Sequence edits in a minibinder against a SiaC family regulatory phosphoprotein domain-containing protein

Target, from Alphaproteobacteria: MTNLNIVATSRTPKITFKTKAGTLLIEGESYPEDVTGFYDPVFAAVNDYLKSPDAKLDVDIKLIYFNSSSARALMELLDMMDAAGAEGARVSIRWYCDGDDDITREFAEDISADIEHISIDIFELTRDD

Starting minibinder, 63 residues: NYIVTLELKIGDVVISFEFDVDLDKVEVYEIPFAGEKLKVVIKDKKMYVYQGDKETVYEIEEV

Modelled complex:
């Protein structure tokens, strides 16, 4: 099992994946120049972790901003998690949205309506965090 | 066991992979990076990273 840590930049979020704790944090802003190159290691590490039949994963998404290509990457990641949930993985997602950001909240709600096997709870992001 | 870290860079982005390693054994991992699969072999306190036909050798640092 392989932990993954990505240091935040001005264009990319902090990502912390801890396999022993079963936690994934995505935090900051996301508009990478190469969205596929940035997210592929995250997809693969999480996918490999979720192949275990008793896998449990707690996900926190704290994105202040993300562009359309990052939105598609997030949808792909969540679809992969939902598929793993159908196979028995226990995935719980806490998606934190700025209270003033109706667009992000609606995006998260739309994804939540489409998923079938994992849970997404949407919270208000506090400005002091 | 020991925690061995492989740090990789694409432009400004720094990605750290952590492996939980028994140094008395040969450990093999595969990780995706930059559209490729890297094979990582840890043996004799060294880390060998294979990217296609290219081999890079790192010394394992104790901290």
């Amino acid at each position: 099992m392989t932990n993954l840590n990505i240091v935040a930049t001005s264009r990319t979020p902090k990502i912390t994946f801890k396999t022993k704790a079963g936690t994934l944090l995505i935090e900051g802003e996301s508009y990478p120049e190469d969205v596929t190159g940035f997210y592929d290691p995250v997809f693969a590490a999480v996918n490999d972790y979720l192949k275990s039949p008793d896998a449990k994963l707690d996900v926190d998404i704290k994105l202040i901003y993300f562009n359309s290509s990052s939105a598609r990457a997030l949808m792909e990641l969540l679809d992969m998690m939902d598929a793993a949930g159908a196979e028995g993985a226990r995935v719980s997602i806490r998606w934190y949205c700025d209270g003033d950001d109706d667009i992000t909240r609606e995006f998260a709600e739309d994804i939540s309506a489409d998923i079938e096997h994992i849970s997404i709870d949407i919270f208000e992001l506090t400005r002091d965090d | 066991n020991y925690i061995v870290t492989l740090e990789l860079k694409i432009g400004d982005v720094v990605i750290s992979f952590e492996f939980d390693v028994d140094l008395d054994k040969v450990e093999v991992y595969e990780i995706p990076f930059a559209g490729e699969k890297l094979k990582v072999v840890i043996k004799d306190k060294k880390m060998y990273v294979y990217q296609g036909d290219k081999e890079t050798v790192y010394e394992i640092e104790e901290v």

In the starting model, binder strand 2 paired with the target's N-terminal strand, with backbone hydrogen bonds joining binder V14, S16 and E18 to target V7, N5 and N3, respectively. Binder V13, I15, F17 and F19 covered a surface formed by target T2, L4, I6, T12, F38 and P41. Binder D20 formed a salt bridge with target K20, and binder P32 rested against target A44 on a helix. All structures and binding effects described here were predicted by computation, not measured.

Design 1. The edit V to T at position 13, in strand 2, was predicted to be deleterious. Valine had packed against target T12 and F38, whereas threonine retained only F38. The two are similar in shape, so the cost probably came from placing a hydroxyl beside the aromatic ring. The starting design remained the running best.

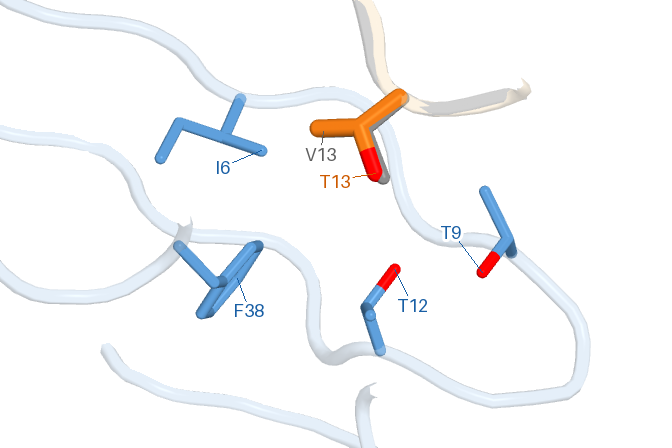
V to T at position 13, with the old side chain in gray, the new one in orange and target I6, T9, T12 and F38 in blue. Dashes in these pictures mark polar contacts in a single prediction; the text counts only contacts that most of the models share.

Design 2. Together, I to V at position 10 and D to S at position 20 were predicted to be neutral, and neither was kept. Position 10, in strand 1, lost a marginal contact with target G37, and serine gave up the salt bridge to target K20. Some strand 2 packing also disappeared, perhaps offset by new backbone hydrogen bonding from binder E18 to target T2 and packing of binder F19 against target M1.

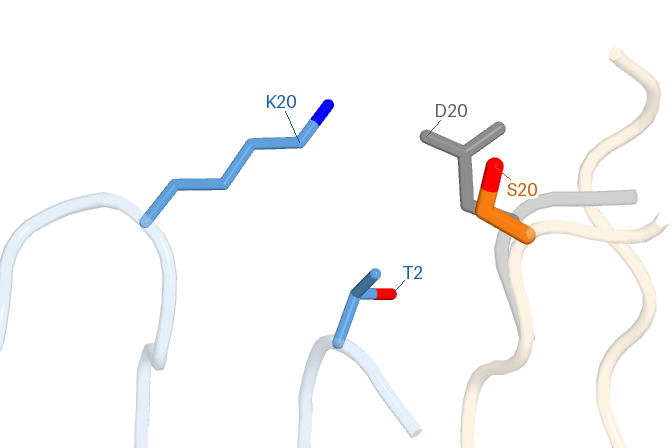
D to S at position 20, with target T2 and K20.

Design 3. Combining D to E at position 12 with E to D at position 59 had no appreciable predicted effect, and the running best stood. Both edits conserved charge. Loop residue 12 grazed target T9 and now also S10, while position 59 made no stable target contact in either form.

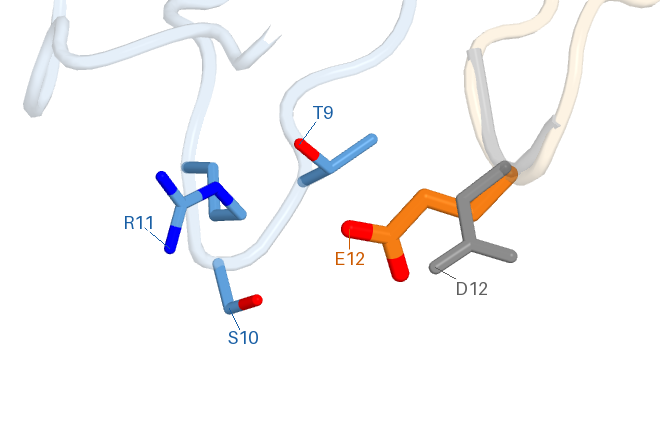
D to E at position 12, with target T9, S10 and R11.

Design 4. With Y to S at position 29, in strand 3, the modelled interface deteriorated sharply. The binder could no longer be placed reliably on the target. Tyrosine had only brushed target T2, so its interface contacts did not explain an effect this large.

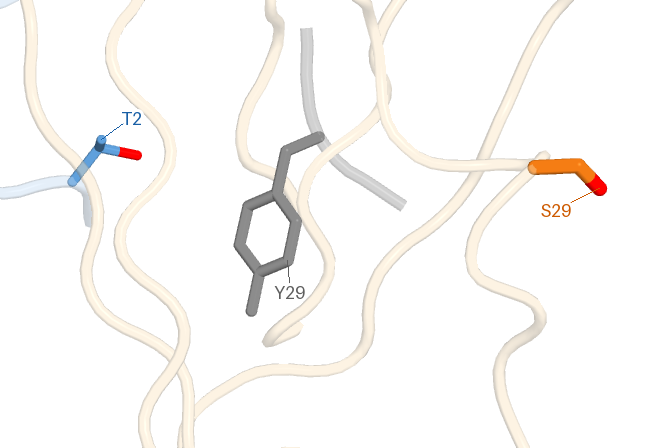
Y to S at position 29, overlaid on the earlier design's pose, with target T2.

Design 5. The predicted effect of F to V at position 19 was negative. Phenylalanine had packed against target T2, which the shorter valine scarcely reached. The contacts of binder I15 with target L4 and binder D20 with target K20 were also lost, suggesting that bulk here helped seat the strand.

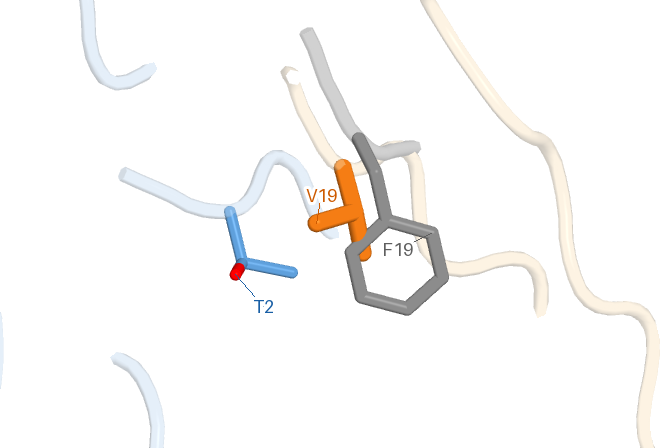
F to V at position 19, with target T2.

Design 6. The edit Y to I at position 29 was predicted to be neutral and was not retained. The faint contact with target T2 vanished without evident cost. Given the result with serine, a sizeable hydrophobic residue here may have supported the binder's own structure.

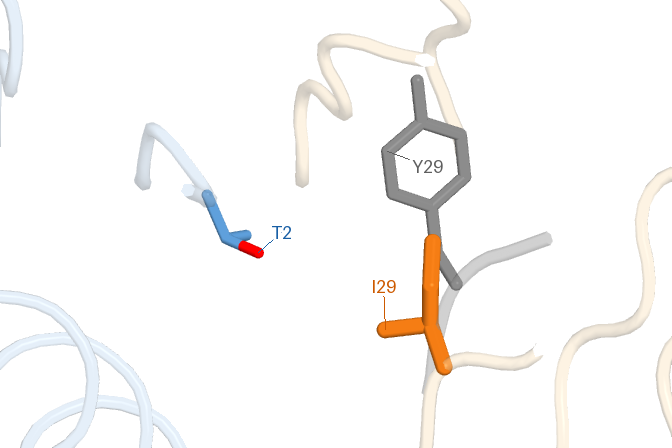
Y to I at position 29, with target T2.

Design 7. Changing D to E at position 20 left the modelled interface about as favorable as the running best, which stayed in place. The longer acid preserved the salt bridge to target K20, although binder I15 lost its packing against target L4.

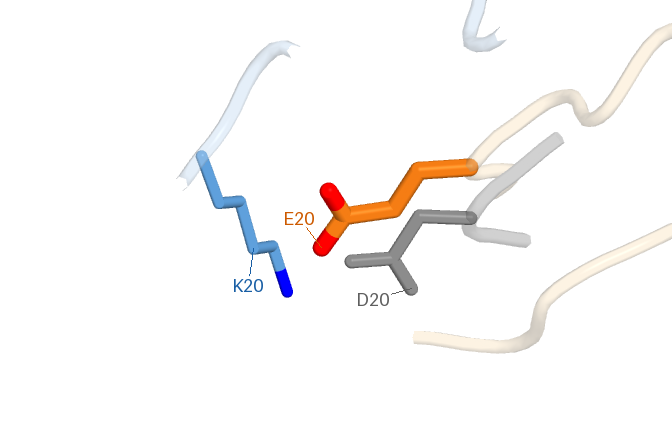
D to E at position 20, with target K20.

Design 8. The edit F to L at position 17 had a neutral predicted effect and was not adopted. Leucine still covered target T2 and L4 but no longer P41, and the backbone hydrogen bond between binder V14 and target V7 was lost. The remaining hydrophobic packing apparently sufficed.

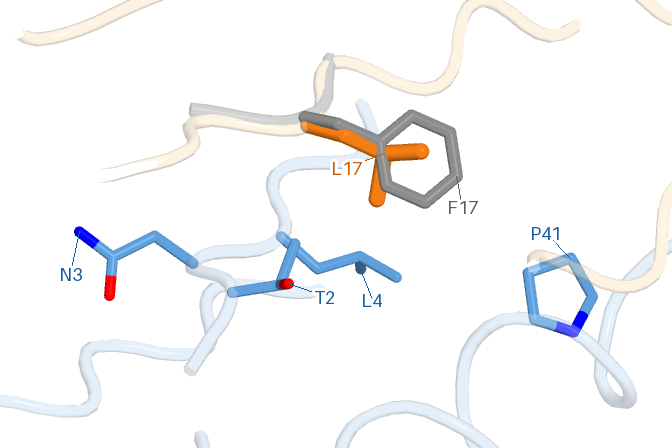
F to L at position 17, with target T2, N3, L4 and P41.

Design 9. Pairing I to L at position 15 with Y to T at position 29 was predicted to be strongly deleterious. Isoleucine had lain against target L4 and I6, and tyrosine had grazed target T2, but the variant yielded no dependable binding geometry. Altered branching at 15, a small polar residue at 29, or both could have been responsible.

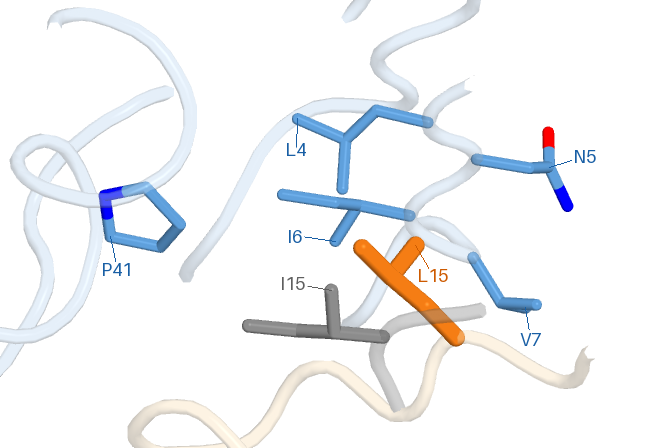
I to L at position 15, overlaid on the earlier design's pose, with target L4, N5, I6, V7 and P41.

Design 10. With F to W at position 17, the modelled interface improved, and this design became the running best. Tryptophan met target T2, L4 and P41 as phenylalanine had, and its larger ring may have covered them more fully. Binder V14 gained packing against target V7, while binder I15 lost target L4 and the salt bridge to target K20 opened.

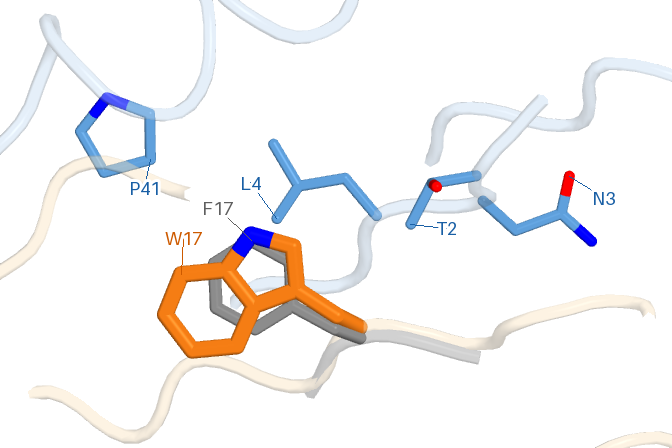
F to W at position 17, with target T2, N3, L4 and P41.

Design 11. On the W17 background, V to A at position 13 with Y to L at position 29 had a strongly negative predicted effect. Alanine still contacted target F38, position 29 lost its slight contact with target T2, and binder I10 gained packing against target G37. Reduced nonpolar bulk beside F38 was a plausible cause, but the edits were not tested separately.

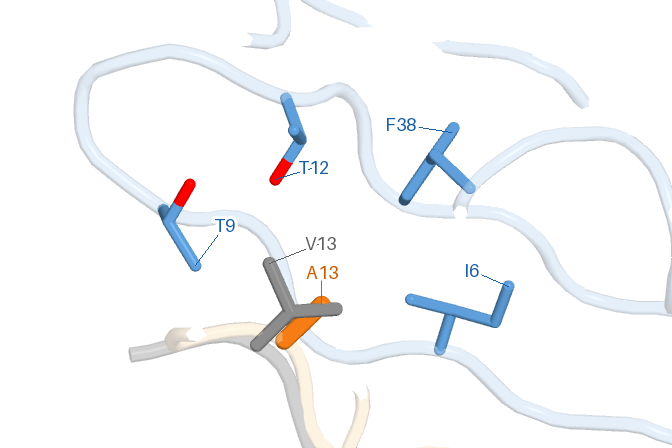
V to A at position 13, with target I6, T9, T12 and F38.

Design 12. The edit V to I at position 13 was predicted to be neutral and was not kept. Isoleucine, likewise nonpolar and beta-branched, maintained the packing against target F38. The salt bridge from binder D20 to target K20 returned without a clear benefit.

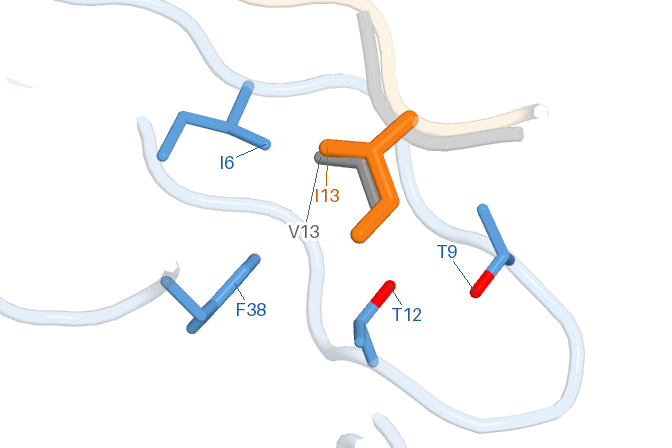
V to I at position 13, with target I6, T9, T12 and F38.

Design 13. After V to N at position 13 and F to L at position 19, the modelled interface deteriorated greatly. Both positions kept their packing partners, target F38 and T2 respectively, and asparagine added a hydrogen bond to target T12. Binder P32, however, lost the contacts with target D40 and P41 that it made in the running best. A penalty for polarity at 13 would agree with design 1, though leucine may have contributed.

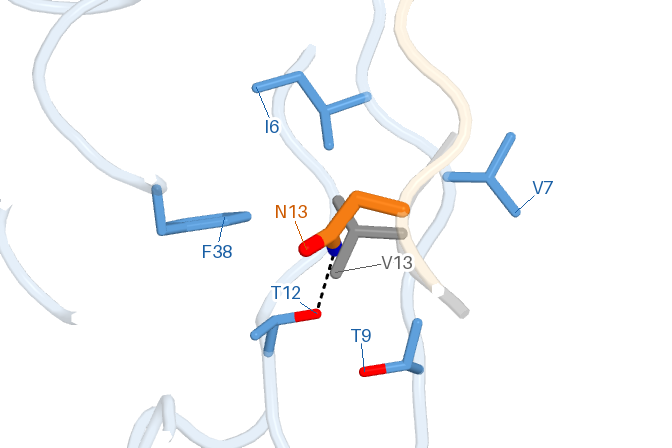
V to N at position 13, with target I6, V7, T9, T12 and F38.

Design 14. The combination of D to F at position 12 and V to A at position 14 was predicted to be deleterious. Phenylalanine, like aspartate, only skimmed target T9. Alanine lost valine's packing and backbone hydrogen bond with target V7, leaving light contacts with target N5, I6 and V7. This hinted at position 14 without isolating it.

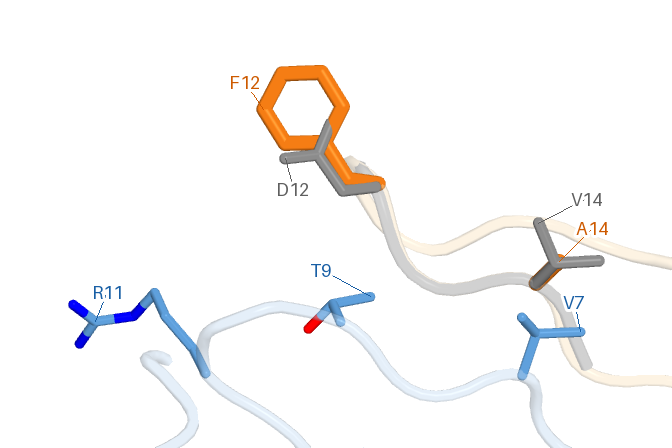
V to A at position 14 and D to F at position 12, with target V7, T9 and R11.

Design 15. The edit V to G at position 14 had a negative predicted effect. The backbone hydrogen bond to target V7 survived, but packing against that residue did not. Valine probably contributed both its nonpolar surface and a strand preference that flexible glycine lacks.

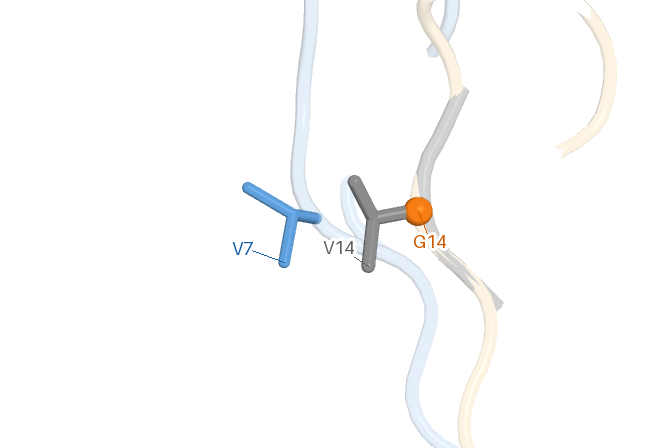
V to G at position 14, with target V7.

Design 16. Together, P to V at position 32 and G to H at position 35 were predicted to be beneficial, and both joined W17 in the running best. Valine, in strand 3, kept proline's packing against target D40, P41 and A44. In the loop, where glycine had made no stable contact, histidine hydrogen-bonded to target D34 and lay against T36. The salt bridge to target K20 also re-formed. The gain could have reflected the wider interface, a more regular strand, or both.

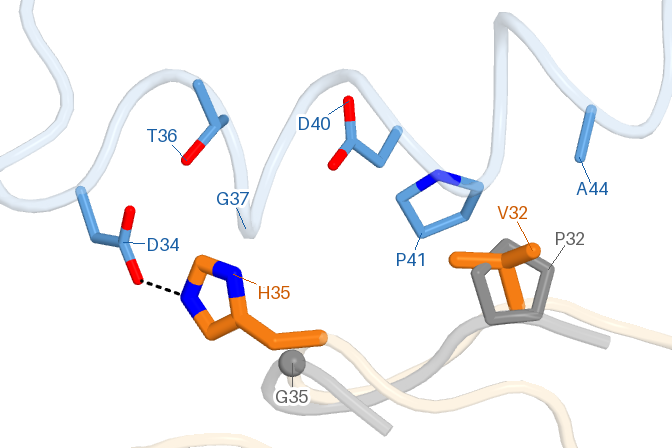
P to V at position 32 and G to H at position 35, with target D34, T36, G37, D40, P41 and A44.

Design 17. With W to F at position 17 and E to D at position 18, the modelled interface deteriorated. Phenylalanine still met target T2 and L4. Aspartate kept the backbone pairing and packing with target N3 but lost glutamate's additional hydrogen bond to it, perhaps through shorter reach. Binder V14 lost packing against target V7, while binder I15 and H35 gained target L4 and G37, respectively. Either edit could have carried the cost.

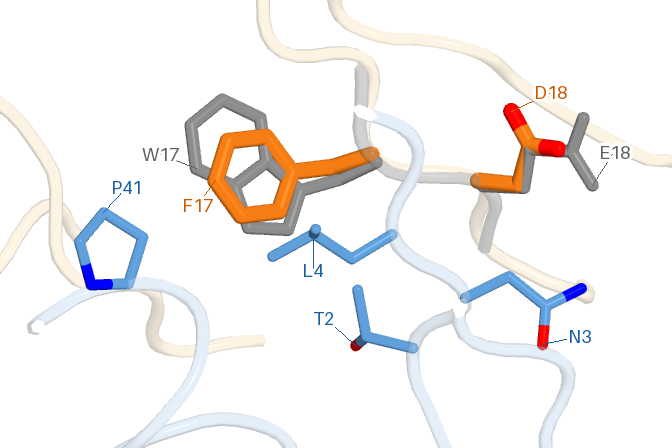
W to F at position 17 and E to D at position 18, with target T2, N3, L4 and P41.

Design 18. The edit V to I at position 13, now alongside V32 and H35, was predicted to be neutral and was not retained. Packing against target F38 persisted and binder H35 gained contact with target G37, but the extra carbon offered no evident advantage.

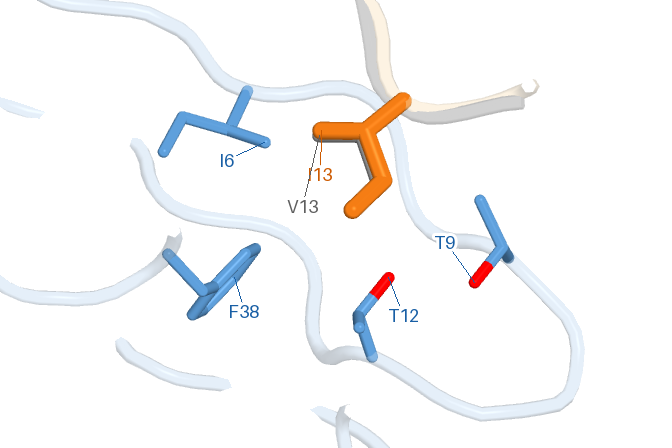
V to I at position 13, with target I6, T9, T12 and F38.

Design 16 was the best overall, with a confidently modelled interface predicted to be far better than the starting one. It carried F to W at position 17, P to V at position 32 and G to H at position 35.

Final minibinder: NYIVTLELKIGDVVISWEFDVDLDKVEVYEIVFAHEKLKVVIKDKKMYVYQGDKETVYEIEEV

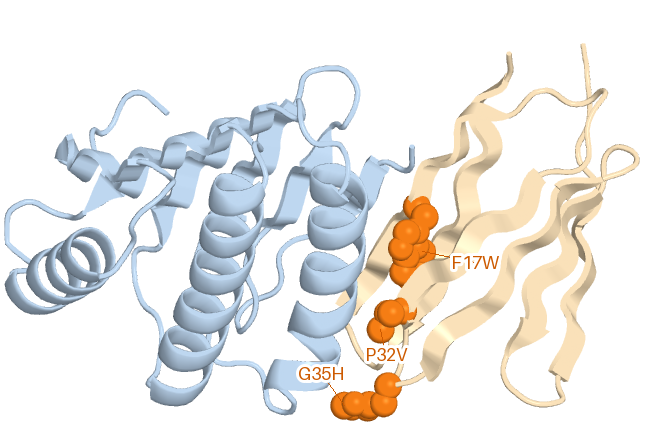
The final complex, with the target in pale blue, the binder in pale orange and side chains that differ from the start as orange spheres.

The predictions favored a binder strand paired through positions 14, 16 and 18 with target V7, N5 and N3. Along it, they favored valine or isoleucine at 13 against target F38, valine at 14 against V7, tryptophan at 17 over T2 and L4, and phenylalanine over valine at 19 against T2. Isoleucine at 15, against target I6, and glutamate at 18, hydrogen-bonded to target N3, were retained, although neither was edited alone. Valine at 32 on the target helix and histidine at 35 beside target D34 and T36 were favored as a pair, whereas the salt bridge from position 20 appeared dispensable. The predictions argued against polar residues, and possibly alanine, at 13, against glycine and possibly alanine at 14, and against a small polar residue at 29, despite that position's minimal contact with the target.